Side-chain swaps in a minibinder against thiamine-phosphate synthase

Target, thiamine-phosphate synthase from unclassified Gammaproteobacteria: MPQCNYALHLITDNRIDGLLELIAAAVDGGVTCVQLRNKFADKLPLYEVGKKIQTLLKPKKIPLIINDHVDLAIALDADGVHIGQTDLPYEKVRHMLGKHKIIGLSLQTIEQAIQAQKYDVDYFGVGPIFYTETKTDAVVSGLTVLKAIAGMMQKPCIAIGGIQISNVKPVIAQGAQGIAVVSGICAAENPKLATIHYVEELKNA

Starting binder, 74 residues: SVKAENRRYRAEIAELTAQVDVLLAKGKANGGKMTEPDEREVHRLQGLISIYREALVVNKRRLAALAASGIPDN

Folding the sequences together gives this model.
């Protein structure tokens, strides 16, 4: 089973066109893990682009994680899945995937983290750390909750939500072992260069 | 075209189904016992068949929409 480096996750936006070029640029820039996420595309187009992404990632030993769609991850023989609090329960996902595939789990609150200590997941995605327009009161907000969660968990915690070059260092200082980025890379004018800057900030943290 | 996509998808389903049938027959010939890698491969293939079947359902709606709008399937 490949050893996953969780330092810098690229999480894809909802594109299909241009996705391979984006991922190639981010790989050249130094991302360590790719999560295929698309809220709107049908599964067959996602499967087809997923096969092409695997061809790109496997020679570089970069894992491909599928967001949400456990059936798609199985069909691709992907490296793992990432699930949220309202998705399939951990036990069912582990049963479907087997003991060797990566499972990542989203945590937003300290209570969720306490409940999740019983699960044998491989990493946690903690966030949103900084404000997004979709979450105000019911979410992990800011660095204090990140510190608490990262301090209690036995597996890597990856910070997500509003992560920009300017706030990488404080995030890592709270105990995150990596970051996940969507728009900071996906929407960048130069995704390779943006990725290089995130890698440089992670090295300096 | 959507109809051309469907012909391709049906051909894929047929090929995948044949691969499943081979693995199931192998297990039956082995006293009804499949190896863990073979079980995993059947699961993967059945998942992929399901994805192609879902694509056919989507395309059935697309063909109906084209017909309702008077747009040919090109």
């Amino acid at each position: 089973m490949p050893q996953c480096n969780y330092a810098l996750h690229l999480i894809t936006d909802n594109r299909i066109d241009g996705l391979l070029e984006l991922i190639a640029a981010a790989v050249d820039g130094g991302v360590t893990c790719v999560q295929l996420r698309n809220k709107f595309a049908d599964k067959l187009p996602l499967y087809e682009v997923g096969k092409k992404i695997q061809t790109l990632l496997k020679p570089k030993k970069i894992p491909l994680i599928i967001n949400d769609h456990v059936d798609l991850a199985i069909a691709l023989d992907a490296d793992g899945v990432h699930i949220g609090q309202t998705d399939l329960p951990y036990e069912k996902v582990r049963h479907m995937l087997g003991k060797h595939k990566i499972i990542g789990l989203s945590l937003q609150t300290i209570e969720q983290a306490i409940q999740a200590q019983k699960y044998d997941v491989d990493y946690f995605g903690v966030g949103p750390i900084f404000y997004t327009e979709t979450k105000t009161d019911a979410v992990v907000s800011g660095l204090t909750v990140l510190k608490a969660i990262a301090g209690m968990m036995q597996k890597p915690c990856i910070a997500i939500g509003g992560i920009q070059i300017s706030n990488v260092k404080p995030v890592i200082a709270q105990g995150a072992q990596g970051i996940a980025v969507v728009s900071g890379i996906c929407a960048a004018e130069n995704p390779k260069l943006a990725t290089i800057h995130y890698v440089e900030e992670l090295k300096n943290a | 075209s959507v109809k051309a996509e469907n012909r391709r998808y049906r051909a894929e389903i047929a090929e995948l189904t044949a691969q499943v049938d081979v693995l199931l027959a192998k297990g039956k010939a082995n006293g009804g016992k499949m190896t863990e890698p073979d079980e995993r491969e059947v699961h993967r293939l059945q998942g992929l068949i399901s994805i192609y079947r879902e694509a056919l359902v989507v395309n059935k709606r697309r063909l109906a929409a084209l017909a309702a709008s008077g747009i040919p399937d090109n």

The target site is mostly helical. It offers nonpolar surface at L44, Y47, L72, I74 and A75, alongside charged K43 and D71 and the loop residues D42 and D77. The binder rests against it mainly through its second helix. All structures and binding outcomes here are computer predictions, with nothing measured.

The first variant is L48→K + I51→L. Binder L48 lies against target Y47, and I51 against target K43, L44 and L72. The pair is expected to reduce affinity. No reliable pose emerges. A charge beside the aromatic ring or a shift in branching could each spoil the fit.

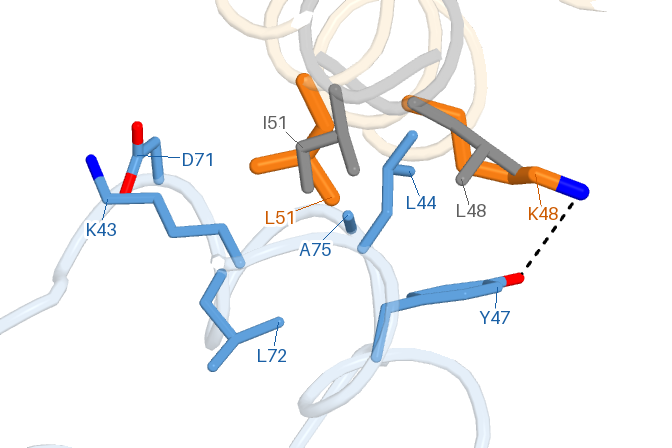
L48→K and I51→L near target K43, L44, Y47, D71, L72 and A75, with old side chains gray, new ones orange and target residues blue. Each close-up shows one of several predicted models, with close polar atoms joined by dashes; the description keeps to bonds found in a majority of the models.

R44→Y + Y52→M replaces binder residues that touch target A75 and L44, respectively. This is expected to be a weaker binder. Its placement is uncertain, but the loss of arginine's flexible reach or of the broad ring at 52 may matter.

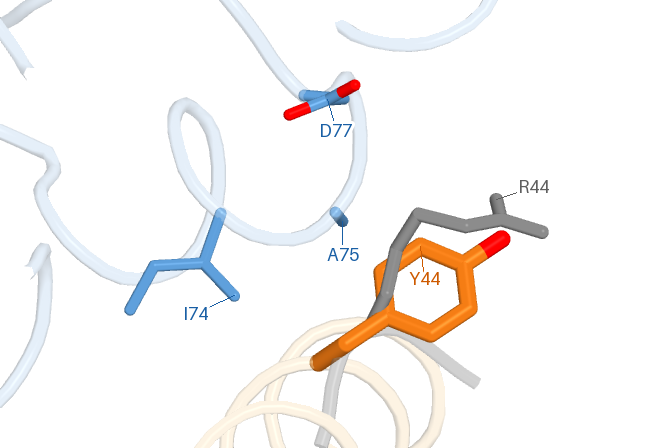
R44→Y with target I74, A75 and D77.

R44→Y + L48→F puts rings where the binder meets target A75 and Y47. Affinity is expected to fall. The model finds no convincing arrangement, perhaps because rigid rings fit less easily here than the aliphatic chains did.

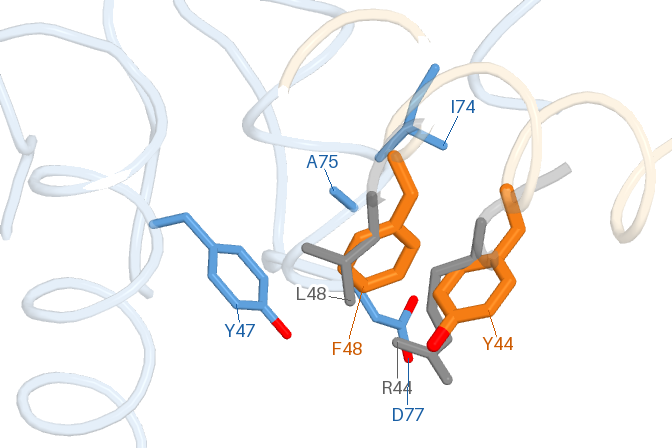
R44→Y and L48→F with target Y47, I74, A75 and D77.

L48→V + Y52→P alters the binder's contacts with target Y47 and L44. The variant is expected to be a much weaker binder, and its pose is unresolved. Valine has less reach, and proline, lacking a backbone NH, probably disrupts the binding helix.

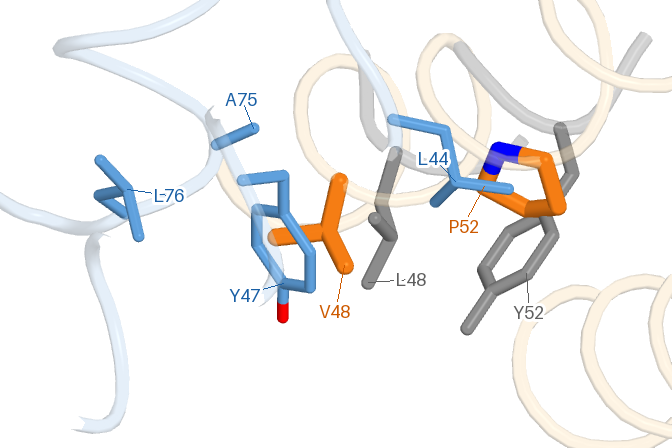
L48→V and Y52→P, laid onto the earlier design's pose, with target L44, Y47, A75 and L76.

In Y9→V + V58→I, the old tyrosine on the binder's first helix rests on target L44, and the old valine on target D42. These swaps are expected to enhance affinity. V9 only grazes L44, I58 stays against D42, and binder R44 gains a hydrogen bond to the backbone of target A75. The helices may seat better, though neither swap can be credited alone. Both carry forward into the running best.

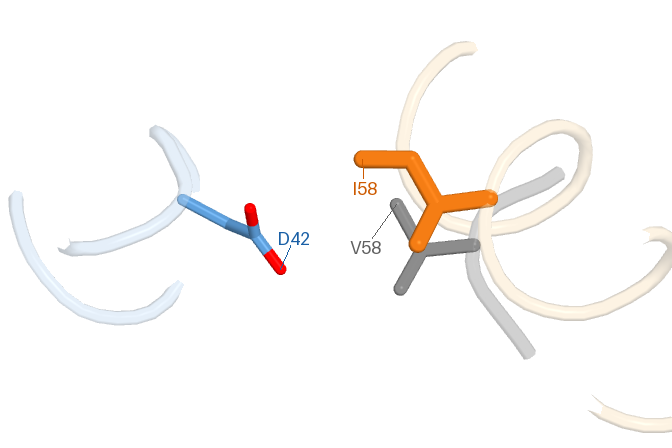
V58→I with target D42.

Next comes R44→S + I51→D. Binder R44 now lies along target I74, A75 and D77 while making its hydrogen bond, and I51 sits on target K43, L44 and L72. The swaps are expected to reduce affinity sharply. The binder adopts another pose, with neither new residue in lasting contact. Serine is probably too short, and aspartate costly to bury against leucines.

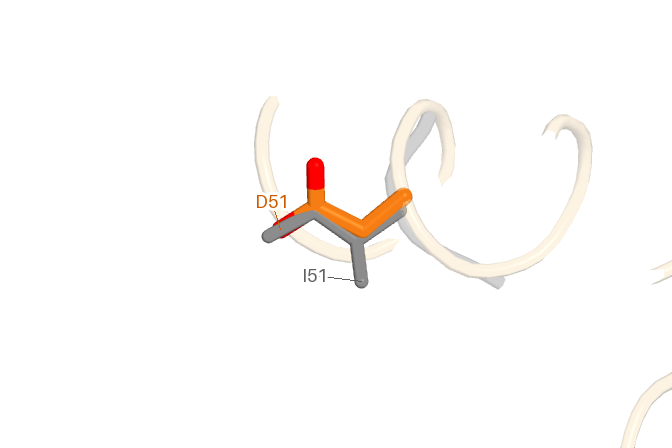
I51→D, with the old binder laid onto the new pose and no target residue close enough to draw.

H43→M changes a binder histidine that leans on target I74. It is expected to give a stronger binder. M43 merely brushes I74, so the contacts do not explain the gain, although methionine's good helix propensity might help. The swap joins the running best.

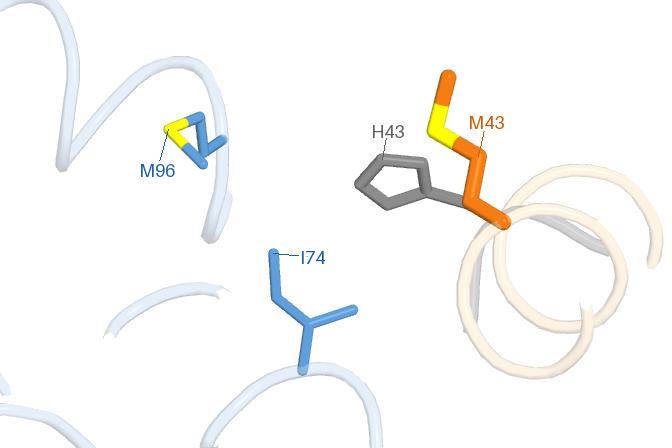
H43→M with target I74 and M96.

A55→K lengthens a small binder residue sitting against target L44. Affinity is expected to drop steeply. K55 forms a salt bridge with target D42, but its predecessor's packing is gone, as are binder R44's hydrogen bond and a salt bridge from binder R8 to target E48. Alanine likely allows a close approach that lysine disturbs.

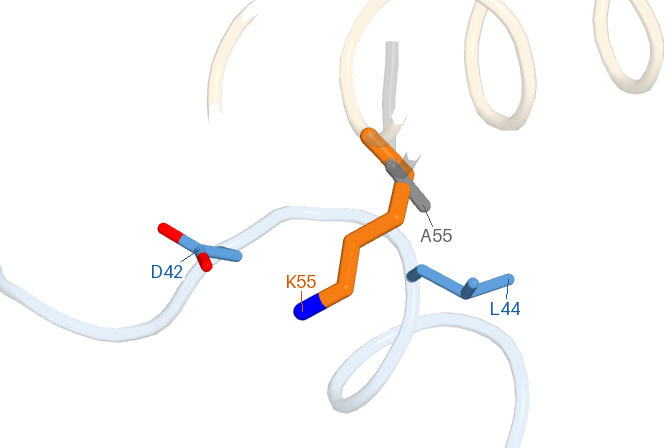
A55→K with target D42 and L44.

L48→M + I58→K acts on the binder leucine touching target Y47 and A75 and the isoleucine touching target D42. This is expected to be a far weaker binder. Both positions keep their partners, K58 adds a salt bridge to D42, and binder I51 reaches target Y47, yet binder R44 loses its hydrogen bond. A shift in seating may cost more than the new charge pair returns.

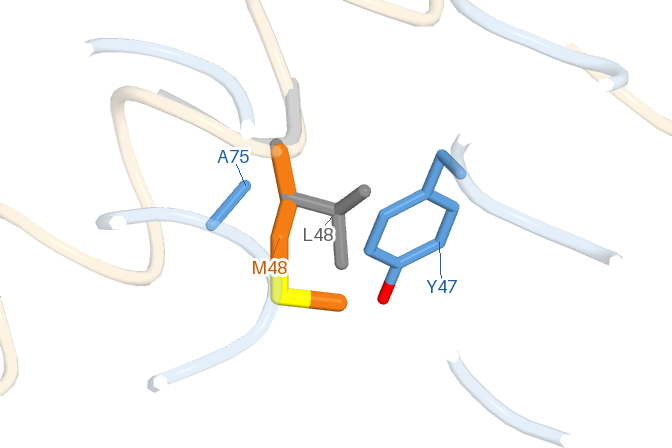
L48→M with target Y47 and A75.

I51→V + Y52→W trims the binder residue on target K43, L44 and L72 and enlarges its neighbor on L44. A large reduction in affinity is expected. With no dependable pose, a gap at 51 and crowding at 52 both remain possible causes.

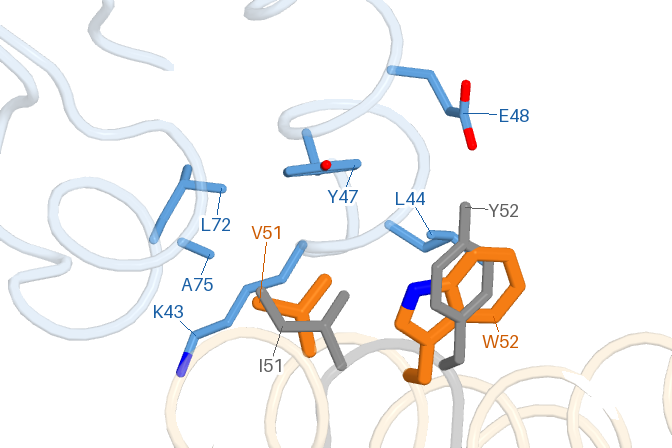
I51→V and Y52→W with target K43, L44, Y47, E48, L72 and A75.

In L48→Y + E54→Q, the binder leucine rests on target Y47 and A75, while the glutamate only skims target K43. The result is expected to be a much weaker binder. It has no settled pose. Tyrosine may fit the leucine's space poorly, and glutamine gives up any attraction to the lysine.

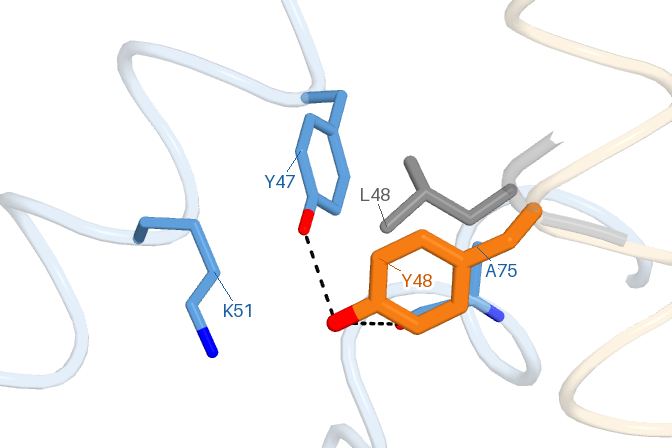
L48→Y with target Y47, K51 and A75.

E5→M replaces a first-helix glutamate at the fringe of target L44. Expected affinity is about unchanged. M5 is just as marginal a contact, and binder R8 loses its salt bridge to target E48, suggesting that this bridge matters little. The running best keeps E5.

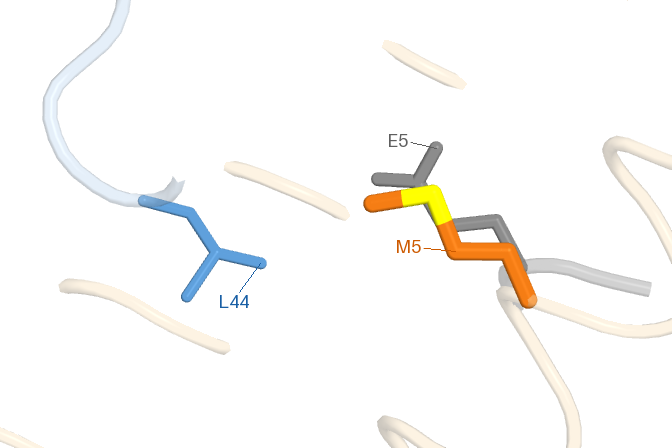
E5→M with target L44.

V9→L + R44→N pairs a binder position grazing target L44 with the arginine that covers target I74 and A75 and bonds to the A75 backbone. It is expected to reduce affinity. L9 still hardly touches L44, N44 meets only target D77, and binder E54 comes near the like-charged target D71. Asparagine probably lacks the length to do arginine's job.

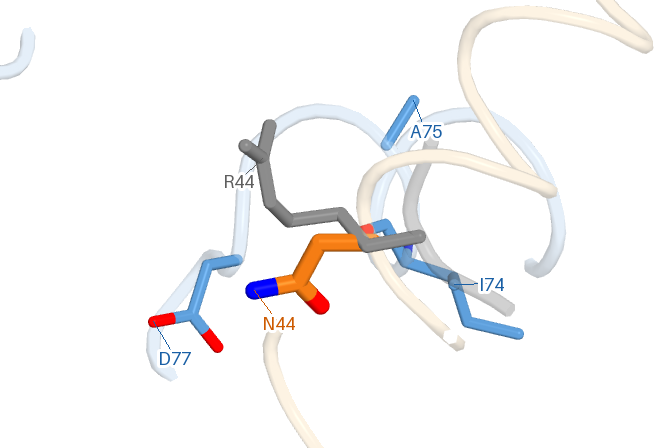
R44→N with target I74, A75 and D77.

V9→Y + R62→M restores the starting tyrosine where valine skims target L44, and replaces a binder arginine salt-bridged to target D42. This is expected to be a markedly weaker binder. Y9 lies on L44 again, while M62 finds no stable partner. The lost bridge is a plausible cause, but the returning ring may share the blame.

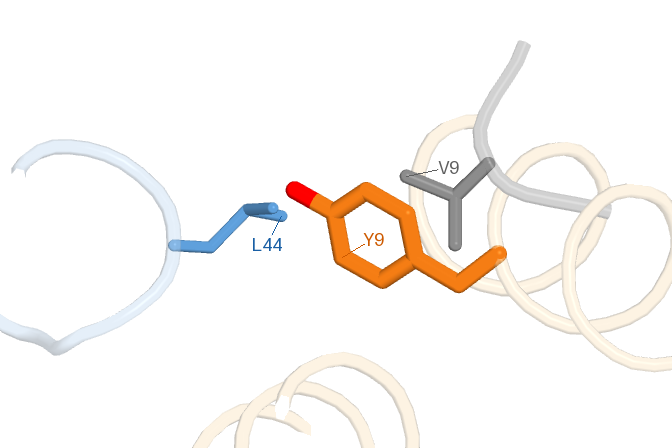
V9→Y with target L44.

I58→T makes the binder residue against target D42 smaller and more polar. Affinity is expected to hold roughly level. T58 makes only slight contact with D42, so tight packing here seems dispensable. I58 stays in the running best.

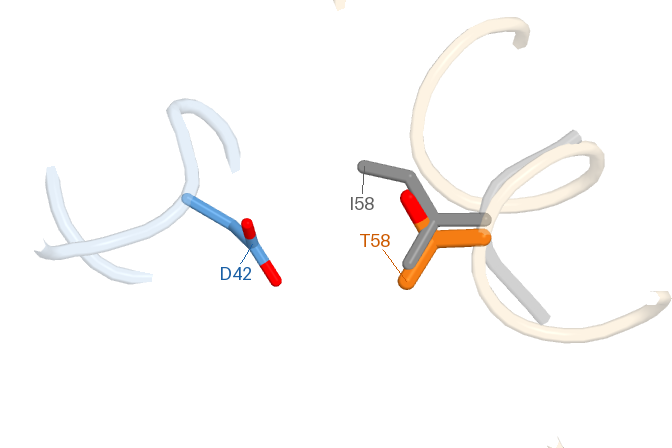
I58→T with target D42.

E5→M + G47→L changes two binder residues with faint contacts, to target L44 and A75 respectively. The pair is expected to enhance affinity greatly. L47 settles onto target D71 and I74, and binder R40 gains a hydrogen bond to the backbone of target M96. M5 remains peripheral, and binder R8 again loses its bridge. Since E5→M alone was neutral, G47→L is the likely source: leucine covers surface that glycine left bare and should also steady the helix. Both swaps carry forward.

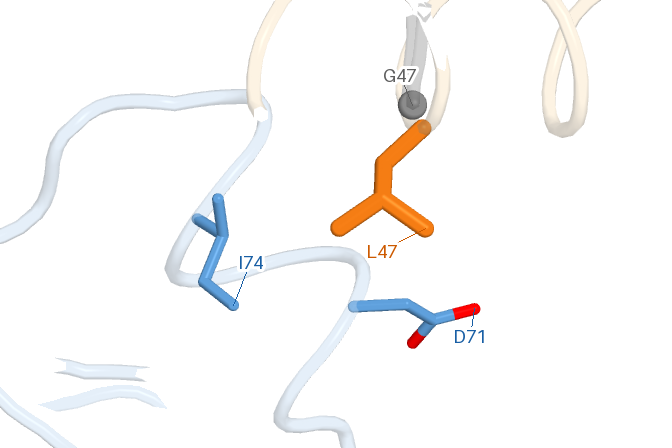
G47→L with target D71 and I74.

This last variant is the overall best. It carries E5→M + Y9→V + H43→M + G47→L + V58→I, has a confidently modelled interface, and is expected to be a far stronger binder than the start.

Final binder: SVKAMNRRVRAEIAELTAQVDVLLAKGKANGGKMTEPDEREVMRLQLLISIYREALVINKRRLAALAASGIPDN

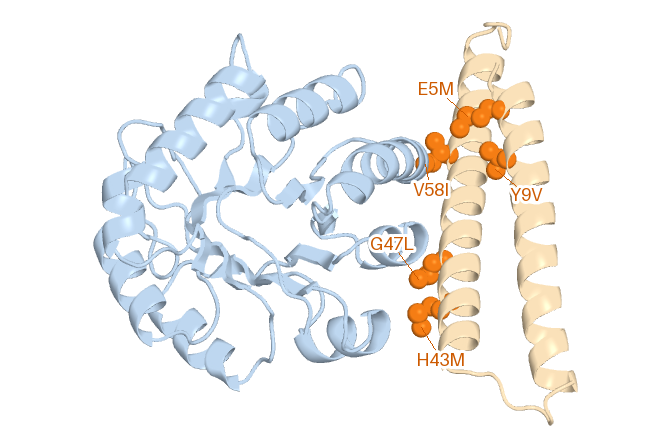
The final complex, with the target pale blue, the binder pale orange and side chains that differ from the start as orange spheres.

The predictions favor a nonpolar face on the binder's second helix: leucine at 47 against target D71 and I74, leucine at 48 against Y47 and A75, isoleucine at 51 against K43, L44 and L72, and tyrosine at 52 and a small alanine at 55 against L44. Binder positions 48, 51 and 52 were changed only in pairs, so their individual needs are less certain, but even conservative replacements appear only in variants predicted to be weaker.

Around that face, the predictions favor long arginines. Binder R40 bonds to the backbone of target M96 and L97, R44 lies along I74 and A75 and bonds to the A75 backbone, and R62 pairs with D42. Methionine is preferred over histidine at binder position 43, while 5 and 58 allow some latitude. They disfavor proline in the helix, charge in the nonpolar face, larger rings at 48 or 52, and short or aromatic replacements for R44. Lysine at 55 or 58 also looks best avoided, since both variants that gain a salt bridge to target D42 this way are expected to bind much more weakly.